The target was the bacterial small ribosomal subunit protein bS20.

Target sequence: MANHKSSLKRIRANEAKRLRNRYQHKTTRTMVKKLRATHDKVAASDLYKQVASALDKLAKKNIIHKNKAANQKSKLAKLVNKLAA

Starting nanobody (both chains numbered sequentially): QVQLQESGGGLVQPGGSLRLSCAASGDSISDYNPGWYRQSPGKQRELVATIFDDGETDHVYSVKGRFTISRENAKNAWYLQMNSLKPEDTGVYYCHAIDARIGESWGQGTQVTVSS

In silico complex, binder last:
């Protein structure tokens, strides 16, 4: 028979992790949205570094696939590079 | 960059209520997913509640049904309504947002003490 106290502790830990992961994931999507709305090249370039780091962290935690992170970073980098200096 | 200031903490009896406020300045919170963390003595900070830009909310299981996060974009503020407070809710409560420039912004914290 499984240890009920240990099982409940694991369930609560998983719930806390899911809460933090959802917060990080939705926050990263909000940052991507802000980057796409940023038209000053200097500001966008600085924000891109933060967004790229956030996407990489999501991939490391398996919240998104690494290929999705790479594709999004590539698209956003092209967007930023096309902004007038 | 966004700057955050908490208020509303204090001493309250078990079963009581408090409403925490976080005032933001320097940027609009409409671009952010703000949240509340807390730190009990001897423990790491834990995420308590978040409210997203689409209006969805999350709360940690231990406070579900007792705490409610809300936001008021017109006042550049968000809130944590804490009802049915228990001694285990005692701790320092921090408002939190992801700042686009530096990654994270934290308030200085407000003490909540639930004791007889």
């Amino acid at each position: 028979m499984a240890n009920h106290k240990s099982s409940l502790k694991r369930i609560r830990a998983n719930e806390a992790k899911r809460l933090r992961n959802r917060y990080q994931h939705k926050t990263t999507r909000t940052m991507v949205k802000k980057l796409r709305a940023t038209h000053d090249k200097v500001a966008a370039s600085d924000l891109y570094k933060q967004v790229a780091s956030a996407l990489d962290k999501l991939a490391k935690k398996n919240i998104i696939h690494k290929n999705k992170a790479a594709n999004q970073k590539s698209k956003l980098a092209k967007l930023v590079n096309k902004l007038a200096a | 960059q966004v700057q955050l200031q908490e208020s509303g903490g204090g001493l309250v009896q078990p079963g009581g209520s408090l409403r925490l406020s976080c005032a933001a300045s320097g940027d609009s919170i409409s671009d952010y997913n703000p949240g509340w963390y807390r730190q009990s003595p001897g423990k790491q900070r834990e995420l308590v509640a978040t409210i997203f830009d689409d209006g969805e909310t999350d709360h940690v299981y231990s406070v579900k049904g007792r705490f409610t996060i809300s936001r008021e974009n017109a006042k550049n503020a968000w809130y944590l309504q804490m009802n049915s407070l228990k001694p285990e809710d005692t701790g320092v409560y921090y408002c939190h947002a992801i700042d686009a420039r530096i990654g994270e912004s934290w308030g200085q914290g407000t003490q909540v003490t639930v004791s007889s």

All structures and effects on binding were predicted by computation, and none was measured.

The starting nanobody served as the template for D27N/N33D. In CDR1, D27 had grazed target K34, while N33 had hydrogen-bonded to target Y23, T30 and the backbone of K26. The pair was expected to hurt binding, and no reliable complex emerged. A charge at position 33 may have suited those hydrogen bonds poorly, although neither mutation was tested alone.

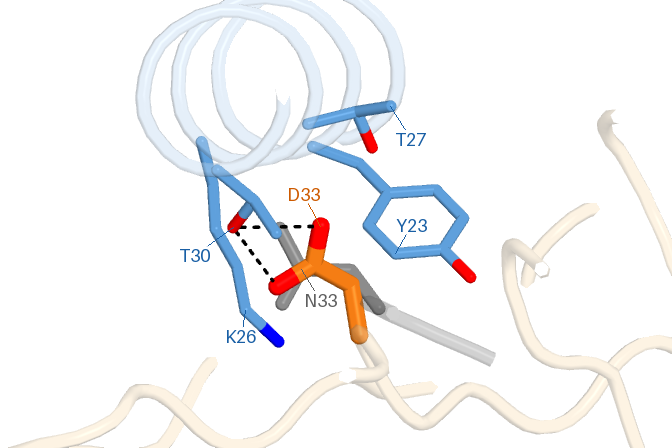
N33D near target Y23, K26, T27 and T30, with the old side chain in gray, the new one in orange and target residues in blue. The close-ups each come from a single predicted structure, whose polar contacts are dashed; the text goes by what most predictions agree on, which may be fewer bonds.

Y32Q/N33K/D53T/I102H changed N33 together with D53 of CDR2, which had bonded to target T30 and formed a salt bridge with K33. Binder Y32 and I102 had made only marginal contacts. This mutant was expected to hurt binding greatly and could not be placed with confidence. Removing an acid and adding a lysine plausibly clashed with the positive charge of the target helix.

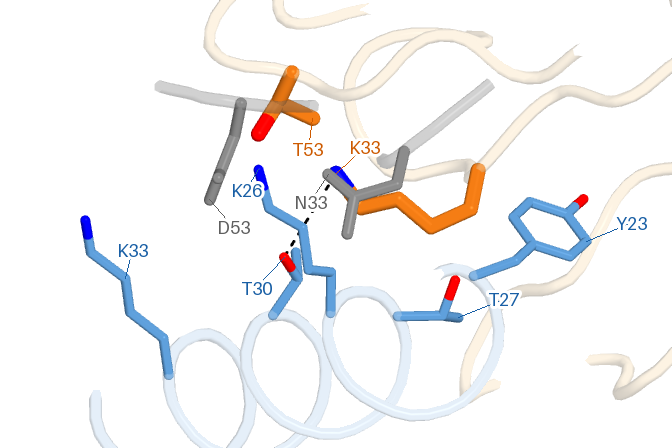
N33K and D53T beside target Y23, K26, T30 and K33.

N33T/D54E/E56D/H96D altered two partners of target Y23, binder N33 and H96, and two CDR2 acids: D54, paired with target K26, and E56, paired with R22 and K26. A large loss of binding was expected, and the docking was uncertain. The acid swaps conserved charge but changed reach, while H96D removed a ring that had both lain against the target tyrosine and hydrogen-bonded to it.

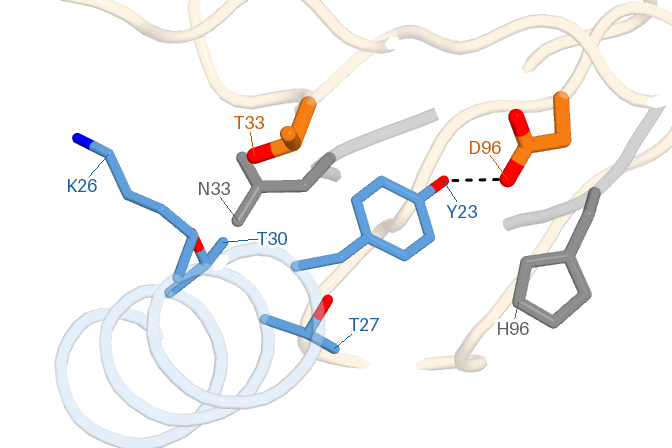
N33T and H96D with target Y23, K26, T27 and T30.

In F52M/I98F/A100P/R101L, the replaced F52 had rested against target R22, Y23 and K26. In CDR3, I98 had met target T27 and M31, A100 had met K34, and R101 had skimmed Q50. The combination was expected to hurt severely, leaving no dependable model. Proline might have distorted CDR3, but the four effects could not be separated.

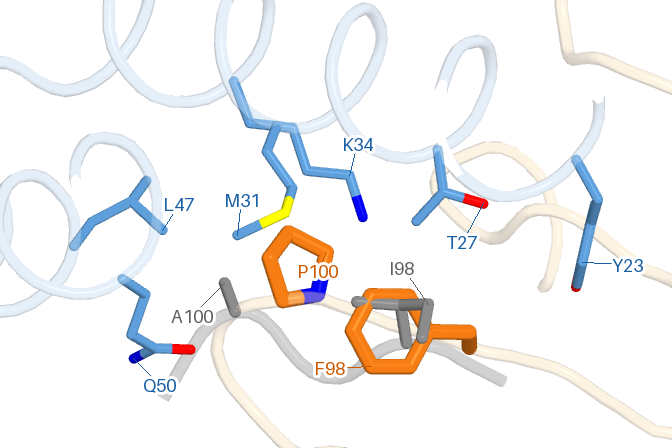
A100P and I98F near target T27, M31, K34 and L47.

N33E/G35I lengthened and charged the hydrogen-bonding N33 and added bulk at G35, which had lain at the edge of target Y23. Binding was expected to suffer heavily. No convincing arrangement was found, possibly because a branched side chain did not fit the space left by glycine.

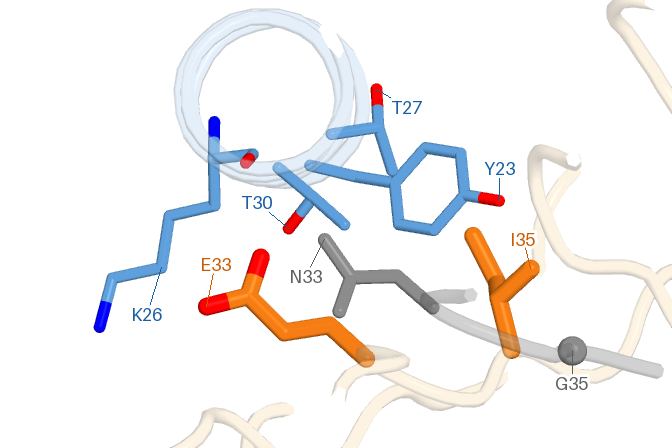
N33E and G35I around target Y23, K26, T27 and T30.

D31S/G103N involved two peripheral residues, D31 near target T30 and K34, and G103 near target Q50. It was expected to make little difference, and the template was retained. S31 had no lasting contact, N103 brushed target K57, and the nanobody shifted. Binder N33 traded its hydrogen bond to target T30 for one to T27, and gains at target Y23 appeared to offset the loss of the Y37 contact there and of the bridge from binder D53 to target K33.

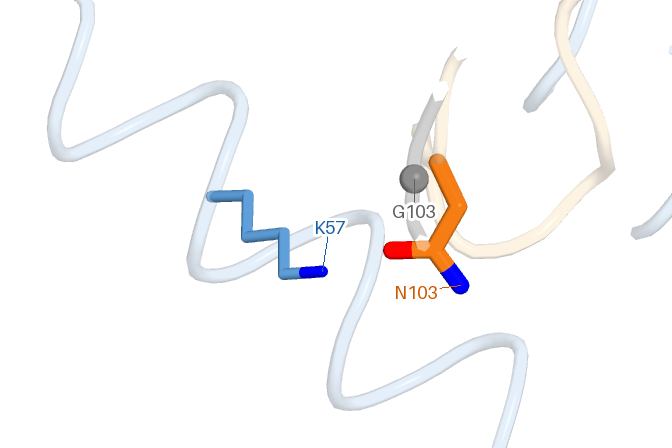
G103N near target K57, with the old binder superposed on the new pose.

N33T/F52W changed two residues that had both engaged target Y23 and K26. Together the mutations were expected to hurt badly, and the binding mode was unresolved. Threonine may have failed to reproduce the asparagine's hydrogen bonds, or tryptophan may have crowded the helix.

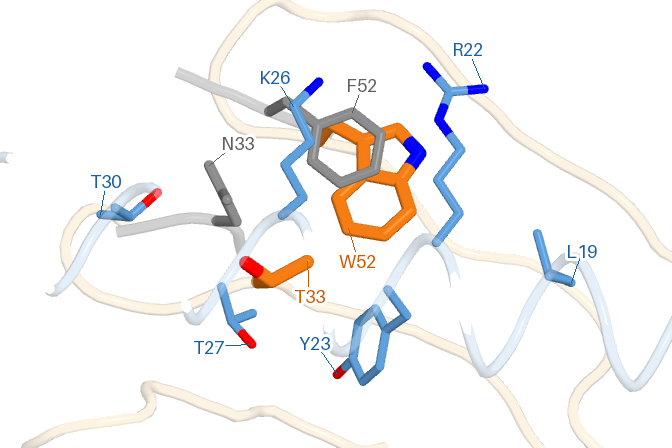
F52W and N33T facing target R22, Y23, K26 and T30.

T50F/F52M lay in CDR2, where T50 had touched only target Y23 and F52 had spanned R22, Y23 and K26. This pair was expected to help binding and became the template. F50 covered target L19, R22 and Y23, while M52 leaned on K26, although binder D54 lost its salt bridge to that lysine. The relocated ring probably buried more nonpolar surface, with the flexible methionine making room beside it.

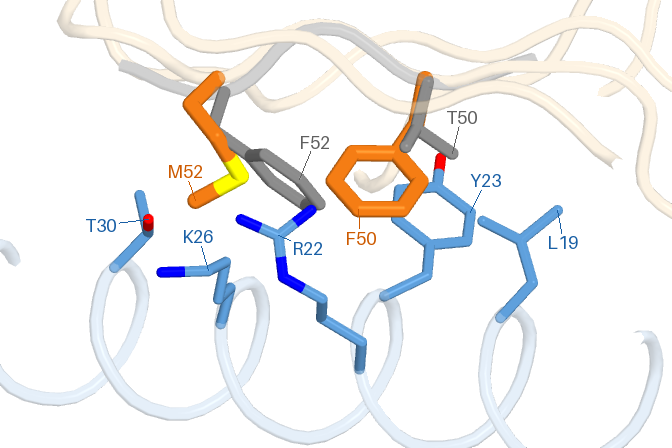
F52M and T50F against target L19, R22, Y23 and K26.

D31K/P34A/M52Q/T57S replaced M52, which had rested on target K26, and three residues in light contact with the target: D31 with T30 and K34, P34 with Y23, and T57 with R22. The mutant was expected to hurt. Q52 still met target K26, and binder G35 gained a backbone hydrogen bond to Y23, but binder N33 lost its bond to target T30 and V60 left target L19. Those losses, or placing K31 near target K34, may have accounted for the decline.

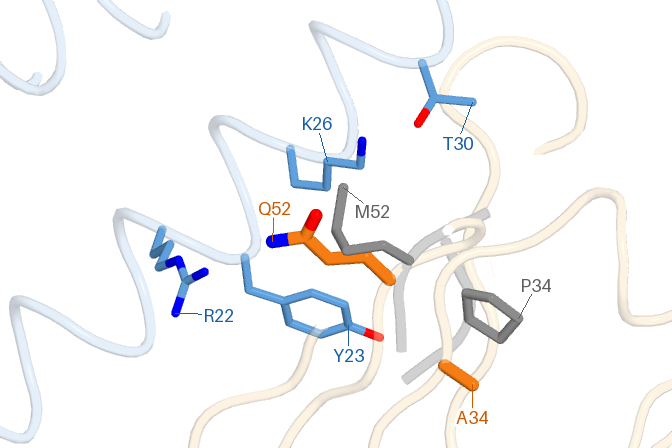
M52Q and P34A near target R22, Y23, K26 and T30.

N33D/D58L combined a change at the hydrogen-bonding N33 with one at D58 of CDR2, which had lain against target L19 and formed a salt bridge with R22. It was expected to hurt considerably, and no trustworthy complex resulted. Leucine could have suited target L19 but offered no countercharge to the arginine.

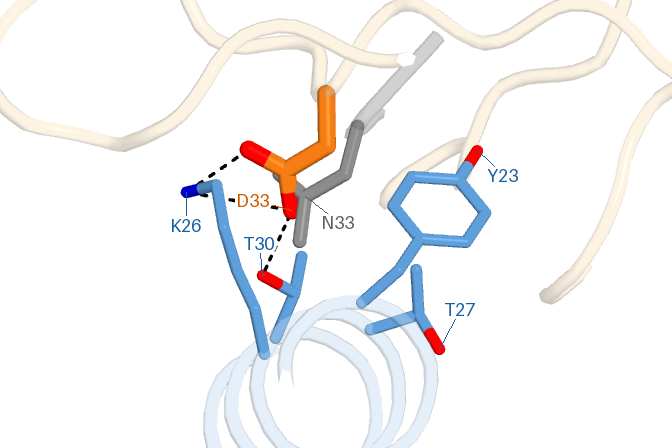
N33D beside target Y23, K26, T27 and T30.

F50L/E56W removed the ring covering target L19, R22 and Y23, along with the acid bridging target R22 and K26. A steep fall in binding was expected, with no well-defined docking. Leucine would have covered less surface, and tryptophan would have brought considerable bulk between the two basic side chains.

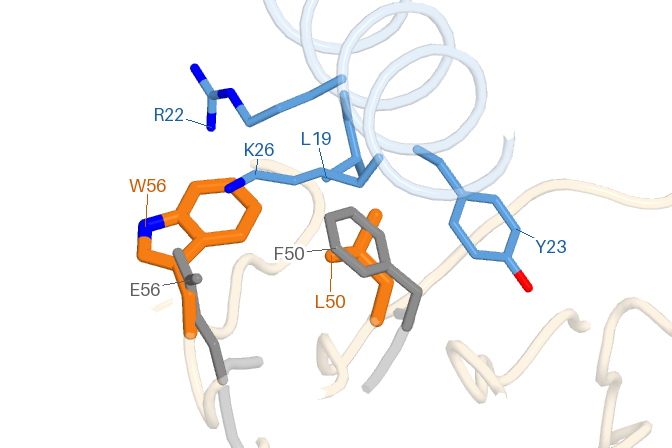
F50L and E56W with target L19, R22, Y23 and K26.

G35Y/M52W/T57Y/R101Y introduced four aromatic residues. G35 and T57 had bordered target Y23 and R22, respectively, M52 had met K26, and R101 had formed a salt bridge with target D46 in this template. The set was expected to hurt greatly. Its placement was unreliable, perhaps because so many large rings prevented a close approach.

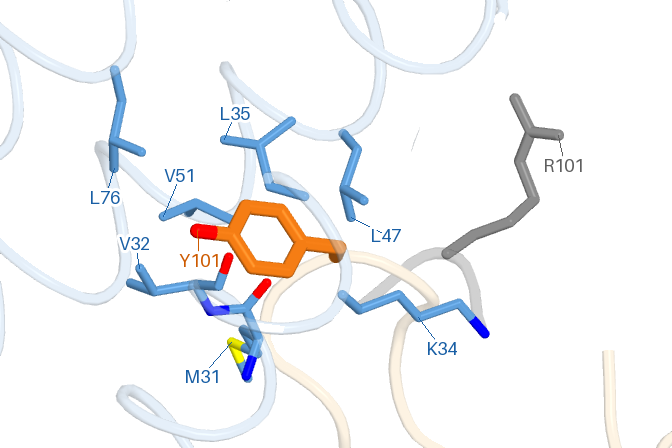
R101Y near target M31, K34, L35 and L47, with the mutant superposed on the template's pose.

D31S/N33D/T57D/D58E changed the lightly engaged D31 and T57, the hydrogen-bonding N33, and D58, the partner of target R22. This too was expected to hurt severely, and it yielded no credible complex. Extra negative charge was evidently insufficient against this basic target, suggesting that the position and reach of each acid mattered.

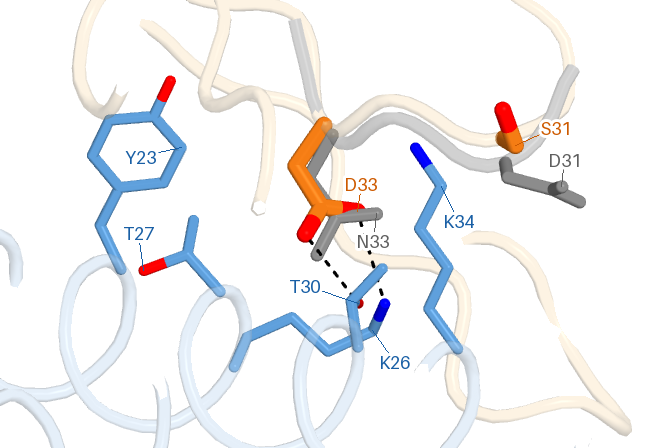
N33D and D31S near target Y23, K26, T30 and K34.

In P34M/A100V/R101Q/E104G, P34 had grazed target Y23, A100 had grazed target K34 and L47, R101 had paired with target D46, and E104 had lacked a regular partner. The mutations were expected to help, and all four entered the template. V100 nestled against target T30, M31 and K34, Q101 hydrogen-bonded to K34, and the M34 backbone bonded to target Y23. Binder N33 and M52 gained packing against that tyrosine, although N33 lost its backbone bond to it, Y37 withdrew, and D53 lost its bridge to target K33. Fuller nonpolar contact from valine was a plausible contributor, but it was not isolated.

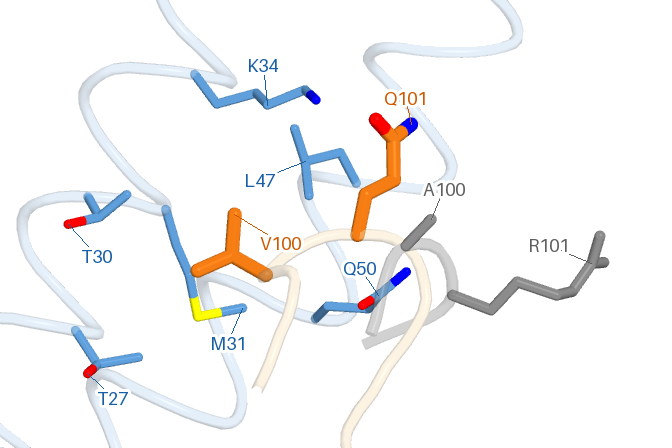
A100V and R101Q near target T30, M31, K34 and L47, with the old binder superposed on the new pose.

N33Q/D58Y was made next. N33 now lay against target Y23 and hydrogen-bonded to T27, while D58 still engaged target L19 and R22. The mutant was expected to hurt markedly, and its orientation remained uncertain. Loss of the salt bridge, or a misplaced amide at position 33, could have been responsible.

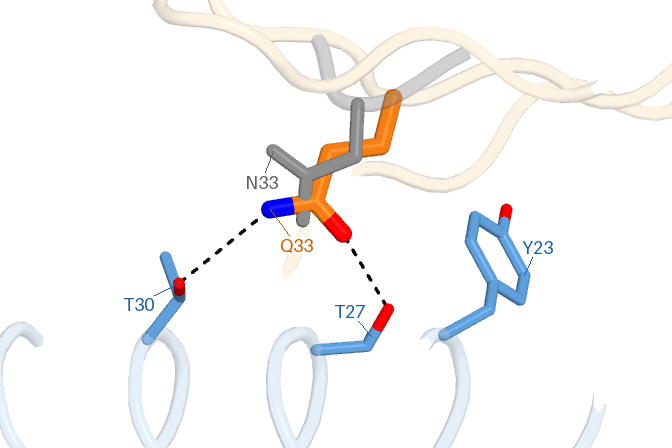
N33Q with target Y23, T27 and T30.

N33M/D99R replaced the same asparagine and reversed the charge of a CDR3 residue that had no persistent target contact. It was expected to help and was carried forward as the template. M33 stretched across target Y23, T27 and T30, whereas R99 remained unengaged. Binder V100 reached target L47, and Q101 bonded to target D46 and the backbone of A43, while the M34 backbone bond was lost. Methionine probably suited the tyrosine ring and threonine methyl groups, although an indirect effect of R99 on CDR3 could not be excluded.

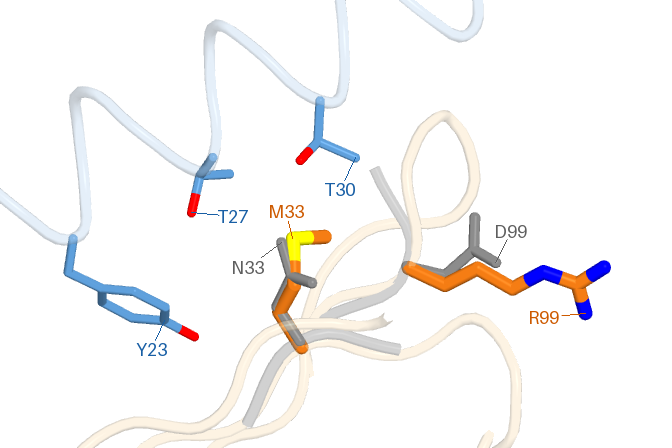
N33M and D99R, shown with target Y23, T27 and T30.

F50Y/D53K/D58I/H59Y was confined to CDR2. F50 had covered target L19, Y23 and K26, D53 had skirted T30 and K34, D58 had bridged R18 and R22, and the H59 backbone had bonded to R18. A large penalty to binding was expected, and no secure placement was obtained. Losing two acids and adding a lysine opposite a basic helix was a likely cause.

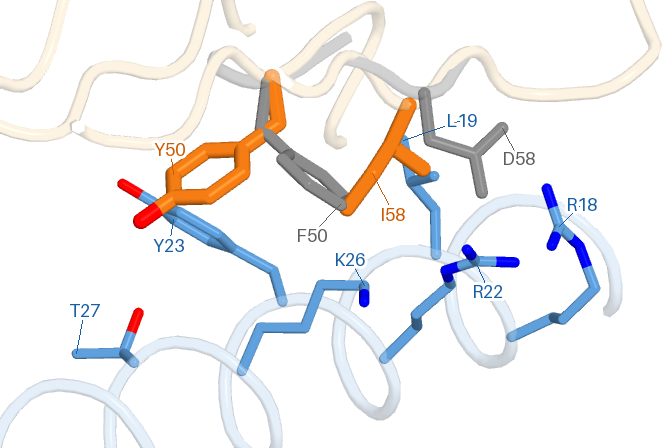
D58I and F50Y near target R18, L19, R22 and Y23, with the mutant superposed on the template's pose.

E56S/I98Y removed the acid paired with target R22 and K26 and enlarged I98, which by then only skimmed target Y23. It was expected to leave binding essentially unchanged and was not adopted. S56 kept only a faint contact with target K26, while Y98 settled against T27. Either the new contact compensated, or these salt bridges contributed little.

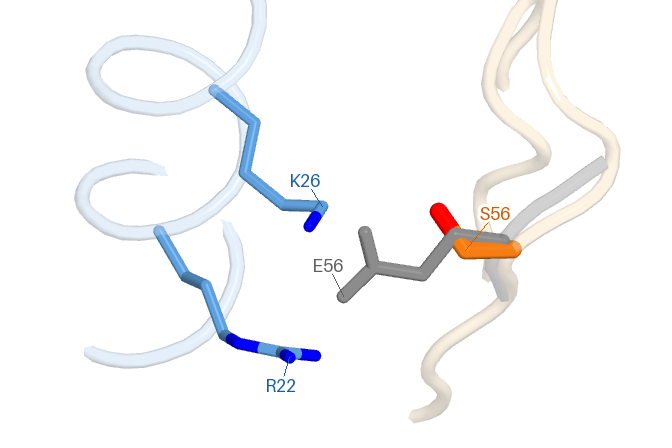
E56S beside target R22 and K26.

D31N/I98Y paired the same tyrosine substitution with a change at D31, on the fringe of target K34. It was expected neither to help nor to hurt, so the template stood. N31 stayed marginal, and Y98 again met target T27. With E56 intact and still no gain, the tyrosine seemed to add little, which suggested that the E56 bridges had also been dispensable.

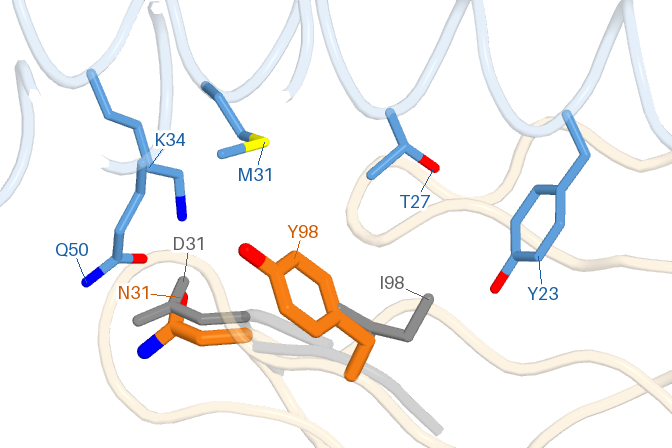
I98Y and D31N near target Y23, T27, M31 and K34.

The best design combined T50F/F52M, P34M/A100V/R101Q/E104G and N33M/D99R. It was expected to bind far better than the starting nanobody, and its interface was modelled with confidence.

Best design: QVQLQESGGGLVQPGGSLRLSCAASGDSISDYMMGWYRQSPGKQRELVAFIMDDGETDHVYSVKGRFTISRENAKNAWYLQMNSLKPEDTGVYYCHAIRVQIGGSWGQGTQVTVSS

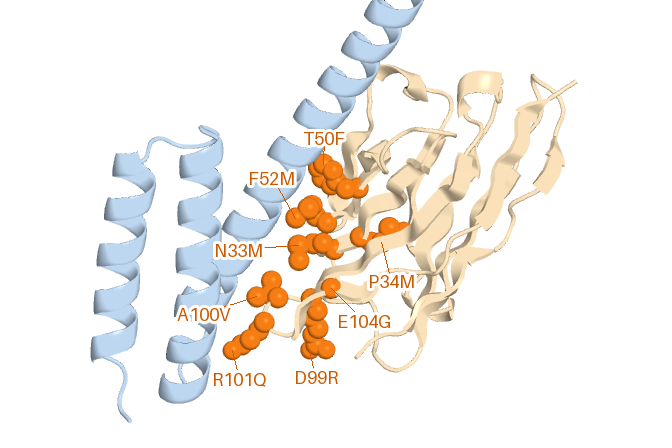
The whole final complex, with the target in pale blue, the binder in pale orange and side chains differing from the start as orange spheres.

Overall, the predictions favored nonpolar coverage of the target helix around L19, Y23 and K26, supplied by binder M33, F50 and M52 with framework L47 and V60. In CDR3, they favored a compact hydrophobic residue, V100, against target M31, K34 and L47, next to a neutral polar residue, Q101, bonding to target A43 and D46. Aspartate at binder position 58 complemented target R18 and R22, and every mutant that replaced it fared much worse, whereas E56 appeared more negotiable. Framework R38 and K43 remained near the like-charged target R12, a possible liability that went untested.

The predictions disfavored mutants with charged or polar replacements at binder position 33, bulky residues at 35, tryptophan at 52, leucine or tyrosine in place of F50, or loss of the acid at 53. Because every mutant carried several mutations, these preferences were inferred from combinations and were not established for single residues.